A helical minibinder against an LprI-domain protein from Asticcacaulis

The surface covered by the binder is built from several helices and a short loop, and it mixes nonpolar side chains with histidines, amides and acids. It belongs to a lysozyme inhibitor LprI N-terminal domain-containing protein from Asticcacaulis. The starting design, a 77-residue minibinder, lays its third helix across this surface. All structures here come from modelling, and the effects on binding are predicted from them rather than measured.

Target sequence: MKTAATIALLTLGLSTPLMAAESTLKAREAEAIALHKKDQELAYRIEDDFKRGDKATACAGLKQSVEQRRWIATTVAGTQAELKSGKASAADIAAFPQIDENVEATALNLKHVEQDLASKCS

Starting binder: SEVEKMAENVEELEAAGSDNETIAELIADMAKLLAKAQDVEKKMEEEGASDDLIHELQGLINRFAVSLNFVKNLKAR

Modelled complex:
């Protein structure tokens, strides 16, 4: 009998615990950056899928991108709200000099993909 | 096309550097590319370019602006 299958099942279960990733502004920023990079790669794949005529795969990609960009926009807006609450440290405020611009940019980025989904996948 | 040139320049900039001095140059180059892309979009609107082309350029501009703002925040740390 092989013990490797039992260990793999246990490690899969242990490798997906929900972390309190929203405990700090810097941790949320890192998650938003990682998801933004993933979303940029997805944008190129969606373009290729449409060029190949694979509308079903492209539209599934657009739905995924809407959810990713919504999470990013909500997270960046939440960071802005905390920075403007009067309770944020001076160090945290100084670490996000572009927060207002990024709230606006992430909102426009979300709106753009929502328009794509509505126009190309309805 | 201008969209393809912008994508190639972003790839070159992402590959170019990871230290603080190189990051500052990356930010400056990204800001110049964004400003040029925005000027191209304005010209396309004034000249009556197709809505599809303007929309595609706006998508690239929006994604690039998000990247630039994140990089600026990272440098501030």
């Amino acid at each position: 009998m092989k013990t490797a299958a039992t260990i793999a099942l246990l490690t899969l279960g242990l490798s997906t615990p929900l972390m309190a990733a929203e405990s700090t502004l810097k941790a949320r920023e890192a998650e938003a950056i990682a998801l933004h990079k993933k979303d940029q790669e997805l944008a190129y794949r969606i373009e290729d899928d449409f060029k190949r005529g694979d509308k079903a795969t492209a539209c599934a990609g657009l739905k995924q991108s809407v959810e990713q960009r919504r999470w990013i926009a909500t997270t960046v807006a939440g960071t802005q709200a905390e920075l403007k609450s009067g309770k944020a440290s001076a160090a945290d405020i100084a670490a996000f000099p572009q927060i207002d611009e990024n709230v606006e940019a992430t909102a426009l980025n979300l709106k753009h993909v929502e328009q794509d989904l509505a126009s190309k996948c309805s | 096309s201008e969209v393809e040139k912008m994508a190639e320049n972003v790839e070159e900039l992402e590959a170019a550097g990871s230290d603080n001095e190189t990051i500052a140059e990356l930010i400056a180059d990204m800001a110049k590319l964004l400003a040029k892309a925005q000027d191209v979009e304005k010209k396309m609107e004034e000249e009556g370019a197709s809505d599809d082309l303007i929309h595609e350029l706006q998508g690239l501009i929006n994604r690039f602006a998000v990247s630039l703002n994140f990089v600026k925040n990272l440098k501030a740390r």

Each trial mutates the current lead, the best binder so far, and is judged against it.

Trial 1. H55→S and N73→M alter opposite ends of the binding helix. H55 hydrogen-bonds to target H112 and D116, and N73 to target E29 and the Q98 backbone. The pair is predicted to destabilize the complex greatly. No reliable binding pose emerges, plausibly because serine has less reach and methionine cannot replace an amide's hydrogen bonds.

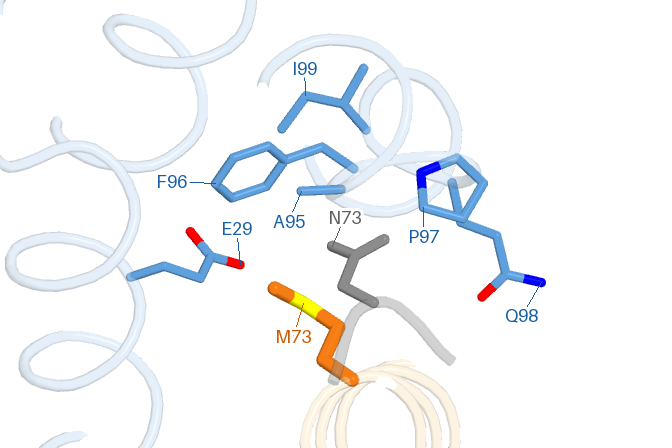
N73→M near target E29, F96 and Q98, with the old side chain gray, the new one orange and target residues blue. Here and below, any dashes link polar atoms that lie close in one sampled model; the text counts only contacts that most of the models share.

Trial 2. N62→Y, V66→I, S67→T and N69→A change the middle of that helix. N62 bonds to the backbone of target L108, V66 nestles among target H36, A105, T106 and N109, S67 bonds to target H36 and Q40, and N69 meets target Q98, E101 and N102. Severe destabilization is predicted. The binder cannot be placed with confidence; added bulk may crowd this closely fitted stretch.

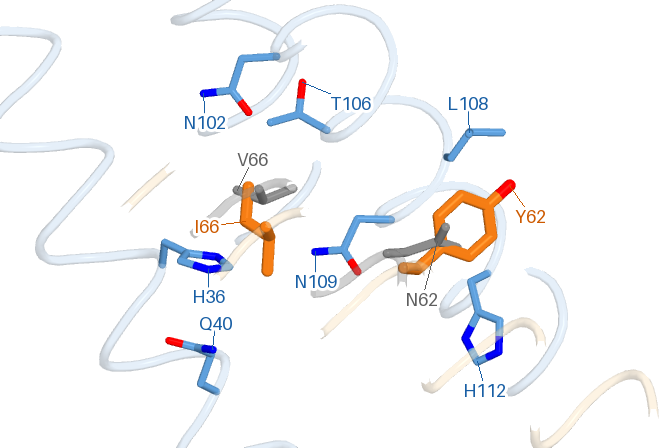
N62→Y and V66→I, laid onto the earlier design's pose, near target H36, T106, L108 and N109.

Trial 3. E8→A replaces a first-helix residue with no lasting target contact, and A65→K one that grazes target N102 and A105. Together they are predicted to stabilize the complex, and both are carried forward. K65 only brushes target A105, but binder N69 gains hydrogen bonds to target Q98 and N102, so the benefit may be indirect.

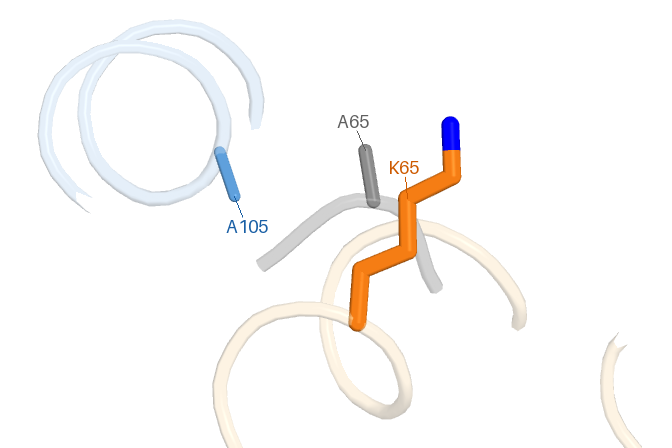
A65→K beside target A105.

Trial 4. G17→D lies in a loop off the interface, while N73→S shortens the residue that links target E29 to the Q98 backbone. The variant is predicted to destabilize the complex. The pose shifts, and serine only skims these partners, which suggests that the link needs asparagine's reach, although the loop mutation may contribute.

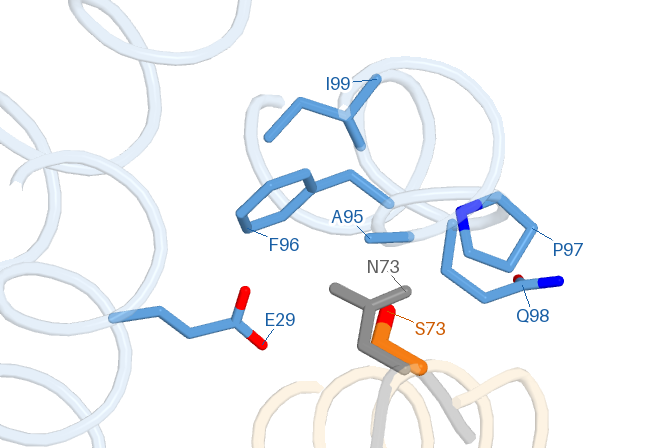
N73→S near target E29, F96, P97 and Q98.

Trial 5. D19→E and V71→I each add a carbon to a residue with no persistent target contact. Predicted stability is essentially unchanged, and the current lead stays. Neither new side chain engages the target.

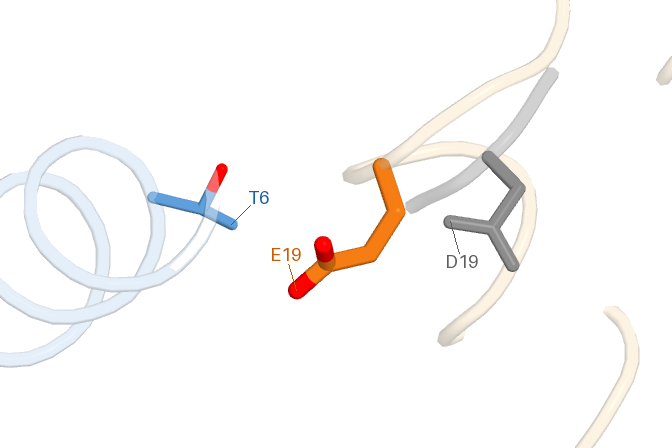
D19→E with target T6, the old binder laid onto the new pose.

Trial 6. N9→E, off the interface, accompanies H55→Y, N69→A and N73→S. The latter three replace hydrogen-bond partners of target H112 and D116, Q98 and N102, and E29 and Q98, respectively. The set is predicted to destabilize the complex sharply. Tyrosine still rests on target H112 and Q115, but all three positions lose their hydrogen bonds, a likely cumulative cost.

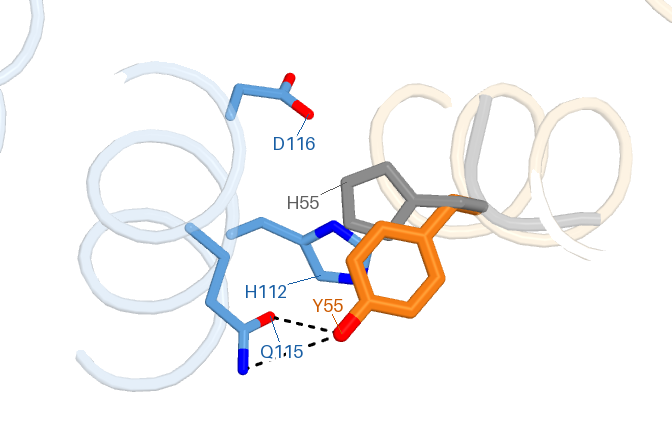
H55→Y beside target H112, Q115 and D116.

Trial 7. V66→T puts a hydroxyl where valine sits among target H36, A105, T106 and N109, and N69→A removes the amide bonded to target Q98 and N102. The prediction is a destabilized complex. T66 keeps only target H36, and A69 only target N102. Position 66 may prefer a nonpolar group, though the two effects are not separated.

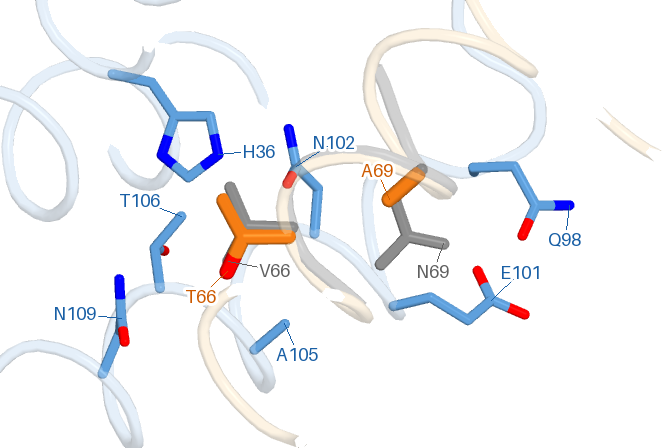
V66→T and N69→A near target H36, Q98, N102 and T106.

Trial 8. E2→A, N9→Q and A24→K change residues without sustained target contact, and K65→A removes the lysine that brushes target A105. This combination is predicted to stabilize the complex greatly and becomes the current lead. A65 makes only glancing contact, but on the binder's second helix E25 gains packing and a salt bridge with target K37, and D29 a hydrogen bond to target Q40, which binder S67 releases. The mutations may help seat that helix, though the contacts do not show how.

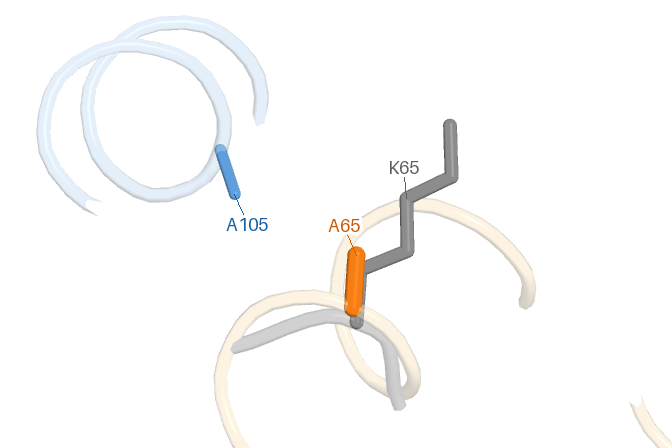
K65→A beside target A105.

Trial 9. E25→Y replaces the salt-bridge partner of target K37, and K32→R a lysine lying against target Y44. The pair is predicted neither to stabilize nor to destabilize the complex appreciably, and is not kept. R32 stays on target Y44. Y25 still leans on target K37 and hydrogen-bonds to target E41, perhaps offsetting the lost charge pair.

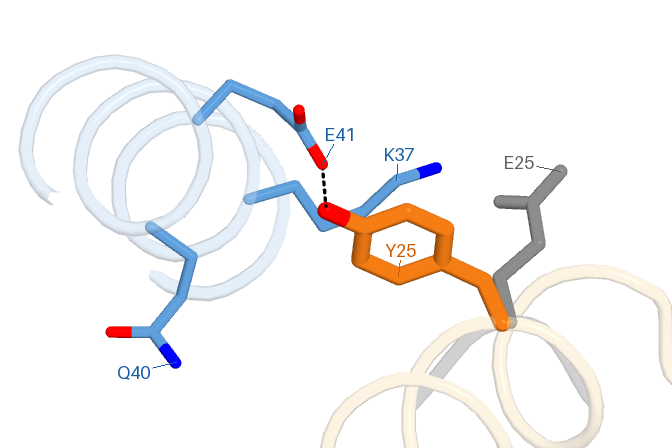
E25→Y near target K37, Q40 and E41.

Trial 10. T22→I, K24→E, V71→A and R77→Q come together. T22 grazes target I33, K24 and V71 have no regular partner, and R77 meets target K26, A95 and F96 while forming a salt bridge with target E29. A large destabilization is predicted. Q77 loses target E29 and F96, and the second helix loses its links from E25 to target K37 and from D29 to target Q40. A new salt bridge from binder E14 to target K37 apparently cannot compensate.

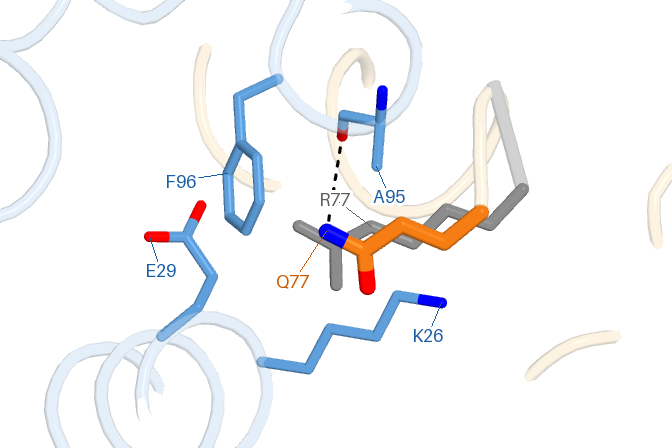
R77→Q near target K26, E29, A95 and F96.

Trial 11. N62→Y enlarges a residue fitted against target L108 and N109, and R77→Q removes the charge paired with target E29. These are predicted to destabilize the complex severely. No dependable pose is found, as in the earlier trial with Y62, hinting that the ring is too bulky here, although neither trial tests it alone.

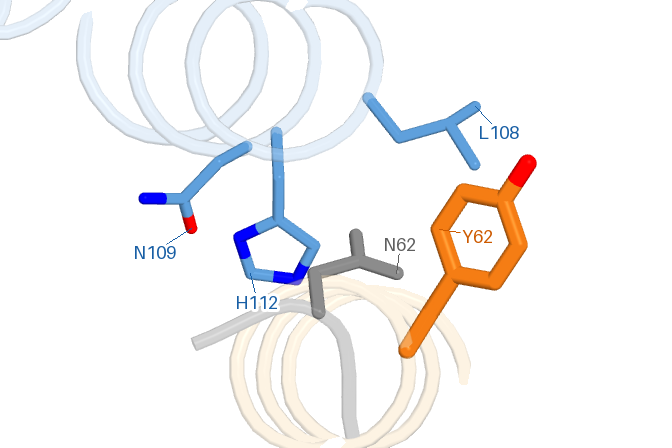
N62→Y, laid onto the earlier design's pose, beside target L108, N109 and H112.

Trial 12. K32→E reverses a charge next to target Y44, and R63→F replaces an arginine that bonds to target Q40 but lies near the like-charged target R69. The complex is predicted to be about as stable, so the current lead stands. F63 contacts target H36, D39, Q40 and R69, while E32 bonds to target Y44 but approaches the acidic target E41. Binder D29 trades target Y44 for a salt bridge with target K37. Gains and losses may cancel.

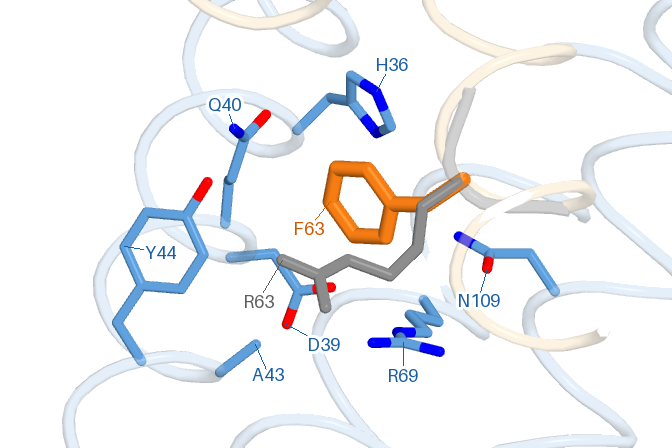
R63→F among target H36, D39, Q40 and R69.

Trial 13. K24→Q and K43→E, both off the interface, join A65→K at its edge by target A105, and R77→Q at the salt bridge with target E29. They are predicted to destabilize the complex strongly. Q77 again loses target E29 and F96, and binder E25 and D29 give up their bonds to target K37 and Q40. Both this trial and trial 10 also remove binder K24, which might support the second helix's placement indirectly.

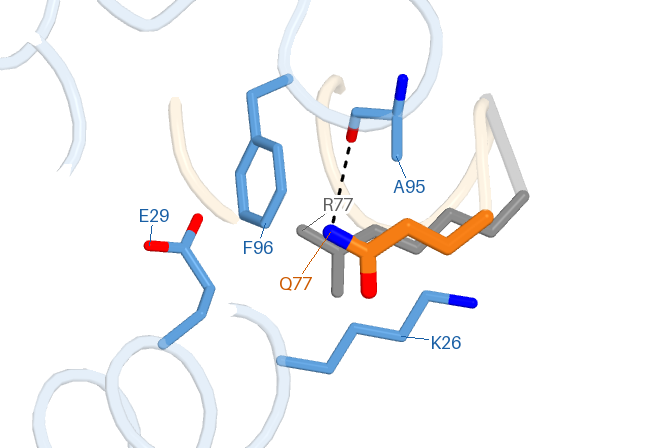
R77→Q with target K26, E29, A95 and F96.

Trial 14. Q58→R changes a residue that skims target H112, and L74→M one that rests on target I33. Little change in stability is predicted, and neither is adopted. Both contacts persist, suggesting that methionine can supply the same nonpolar cover as leucine.

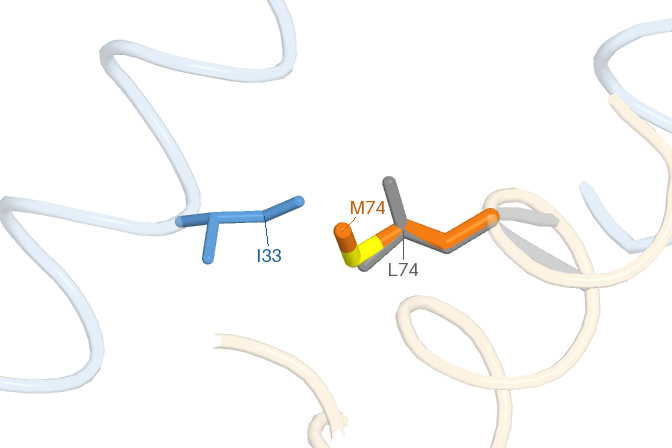
L74→M beside target I33.

Trial 15. K32→R, I54→E, N69→A and R77→Q are combined. K32 lies on target Y44, I54 is off the interface, N69 bonds to target Q98, E101 and N102, and R77 pairs with target E29. Predicted stability holds roughly level, leaving the current lead in place. A69 loses its hydrogen bonds, which are therefore dispensable in this setting. Q77 now hydrogen-bonds to target E29, and the second helix keeps its hold on target K37 and Q40, which may explain why glutamine is tolerated this time.

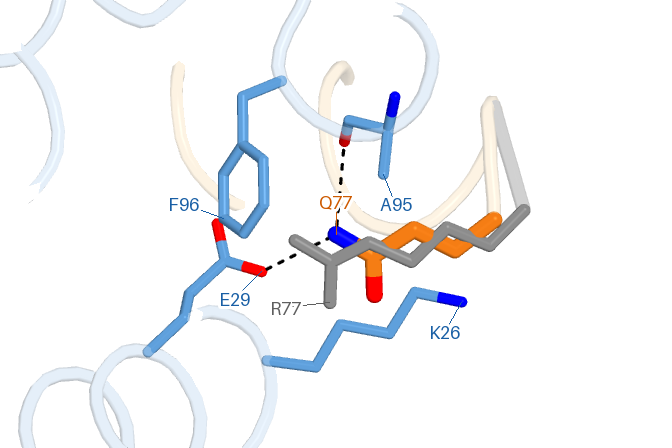
R77→Q alongside target K26, E29, A95 and F96.

Trial 16. L26→V, R63→V, V66→A and F70→M all trim side chains. L26 covers target I33 and K37, R63 bonds to target Q40, V66 fits between target H36 and the helix bearing T106, and F70 spans target E29, A32, I33, H36 and V76. The mutations are predicted to destabilize the complex greatly. V26 and A66 scarcely reach their partners, M70 keeps only target I33 and H36, and binder E25 leaves target K37. Lost nonpolar packing is a likely cause.

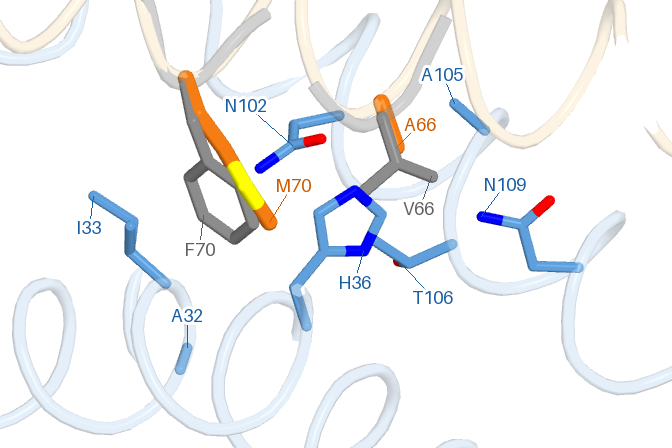
F70→M and V66→A near target A32, I33, H36, A105 and T106.

Trial 17. K32→R and L33→F change two residues resting on target Y44, A65→R one that grazes target N102 and A105, and L74→I one against target I33. Strong destabilization is predicted. R65 gains a salt bridge with target E104 and I74 keeps its contact, but R32 and F33 leave the target, and binder D29 loses target Q40. Since R32 is tolerated in trials 9 and 15, the bulkier F33 or R65 may be displacing the second helix.

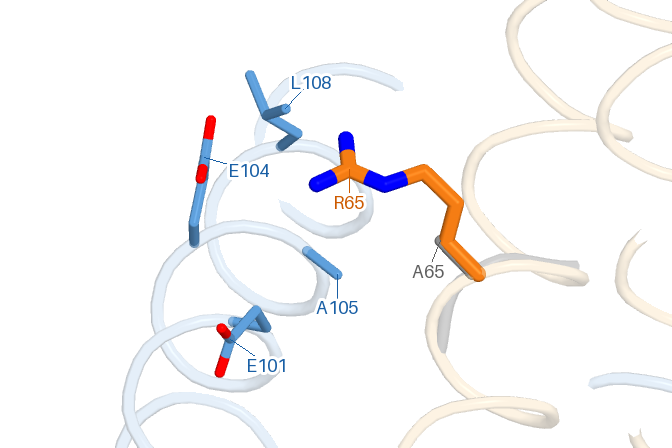
A65→R near target E101, E104, A105 and L108.

Trial 18. K32→R and R63→K exchange basic residues at contacts with target Y44 and Q40, respectively. No appreciable change in stability is predicted, and the variant is not kept. Both positions retain their packing, though binder D29 and L33 no longer lie against target Y44. K63 lacks the hydrogen bond to target Q40, suggesting that this bond matters little.

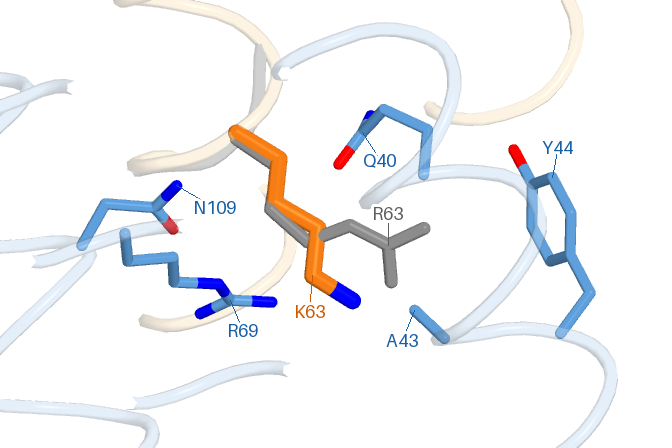
R63→K near target Q40, Y44 and R69.

The best design overall is that of trial 8, predicted to form a far more stable complex than the starting binder. It carries E2→A, E8→A, N9→Q and A24→K, with position 65 back at alanine. None of these residues steadily touches the target, so their effect appears indirect.

Final binder: SAVEKMAAQVEELEAAGSDNETIKELIADMAKLLAKAQDVEKKMEEEGASDDLIHELQGLINRFAVSLNFVKNLKAR

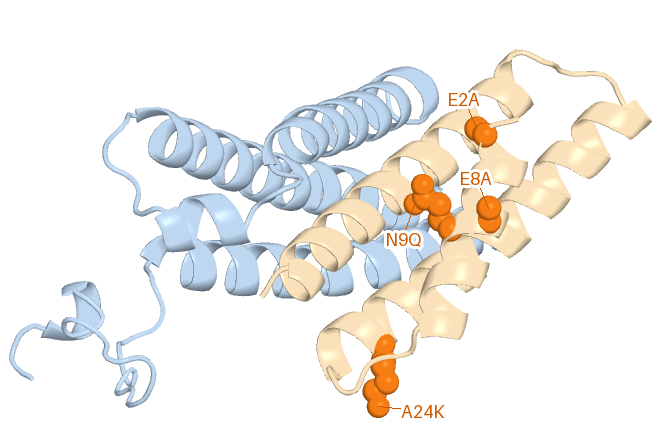
The final complex, with the target pale blue, the binder pale orange and side chains that differ from the start as orange spheres.

For this target, the predictions favor a third helix with a nonpolar center and polar anchors on either side. Binder V66 and F70 fill the surface around target H36, with leucine or methionine at 74 covering target I33. Binder H55 bonds to target H112 and D116, a compact N62 to the target L108 backbone, and N73 to target E29 and Q98. Arginine is the safer choice at 77, since glutamine is tolerated only in the variant where it still bonds to target E29.

The predictions also favor an engaged second helix, with glutamate or tyrosine at 25 against target K37, leucine at 26 on target I33, aspartate at 29 by target Q40 and leucine at 33 near target Y44. Position 63 accepts arginine, lysine or phenylalanine, and N69 can be spared in at least one setting. Although the evidence comes from combined mutations, it argues against shrinking the nonpolar center, placing a ring at 62, replacing the amide at 73, or gaining a peripheral salt bridge at the expense of the second helix's contacts.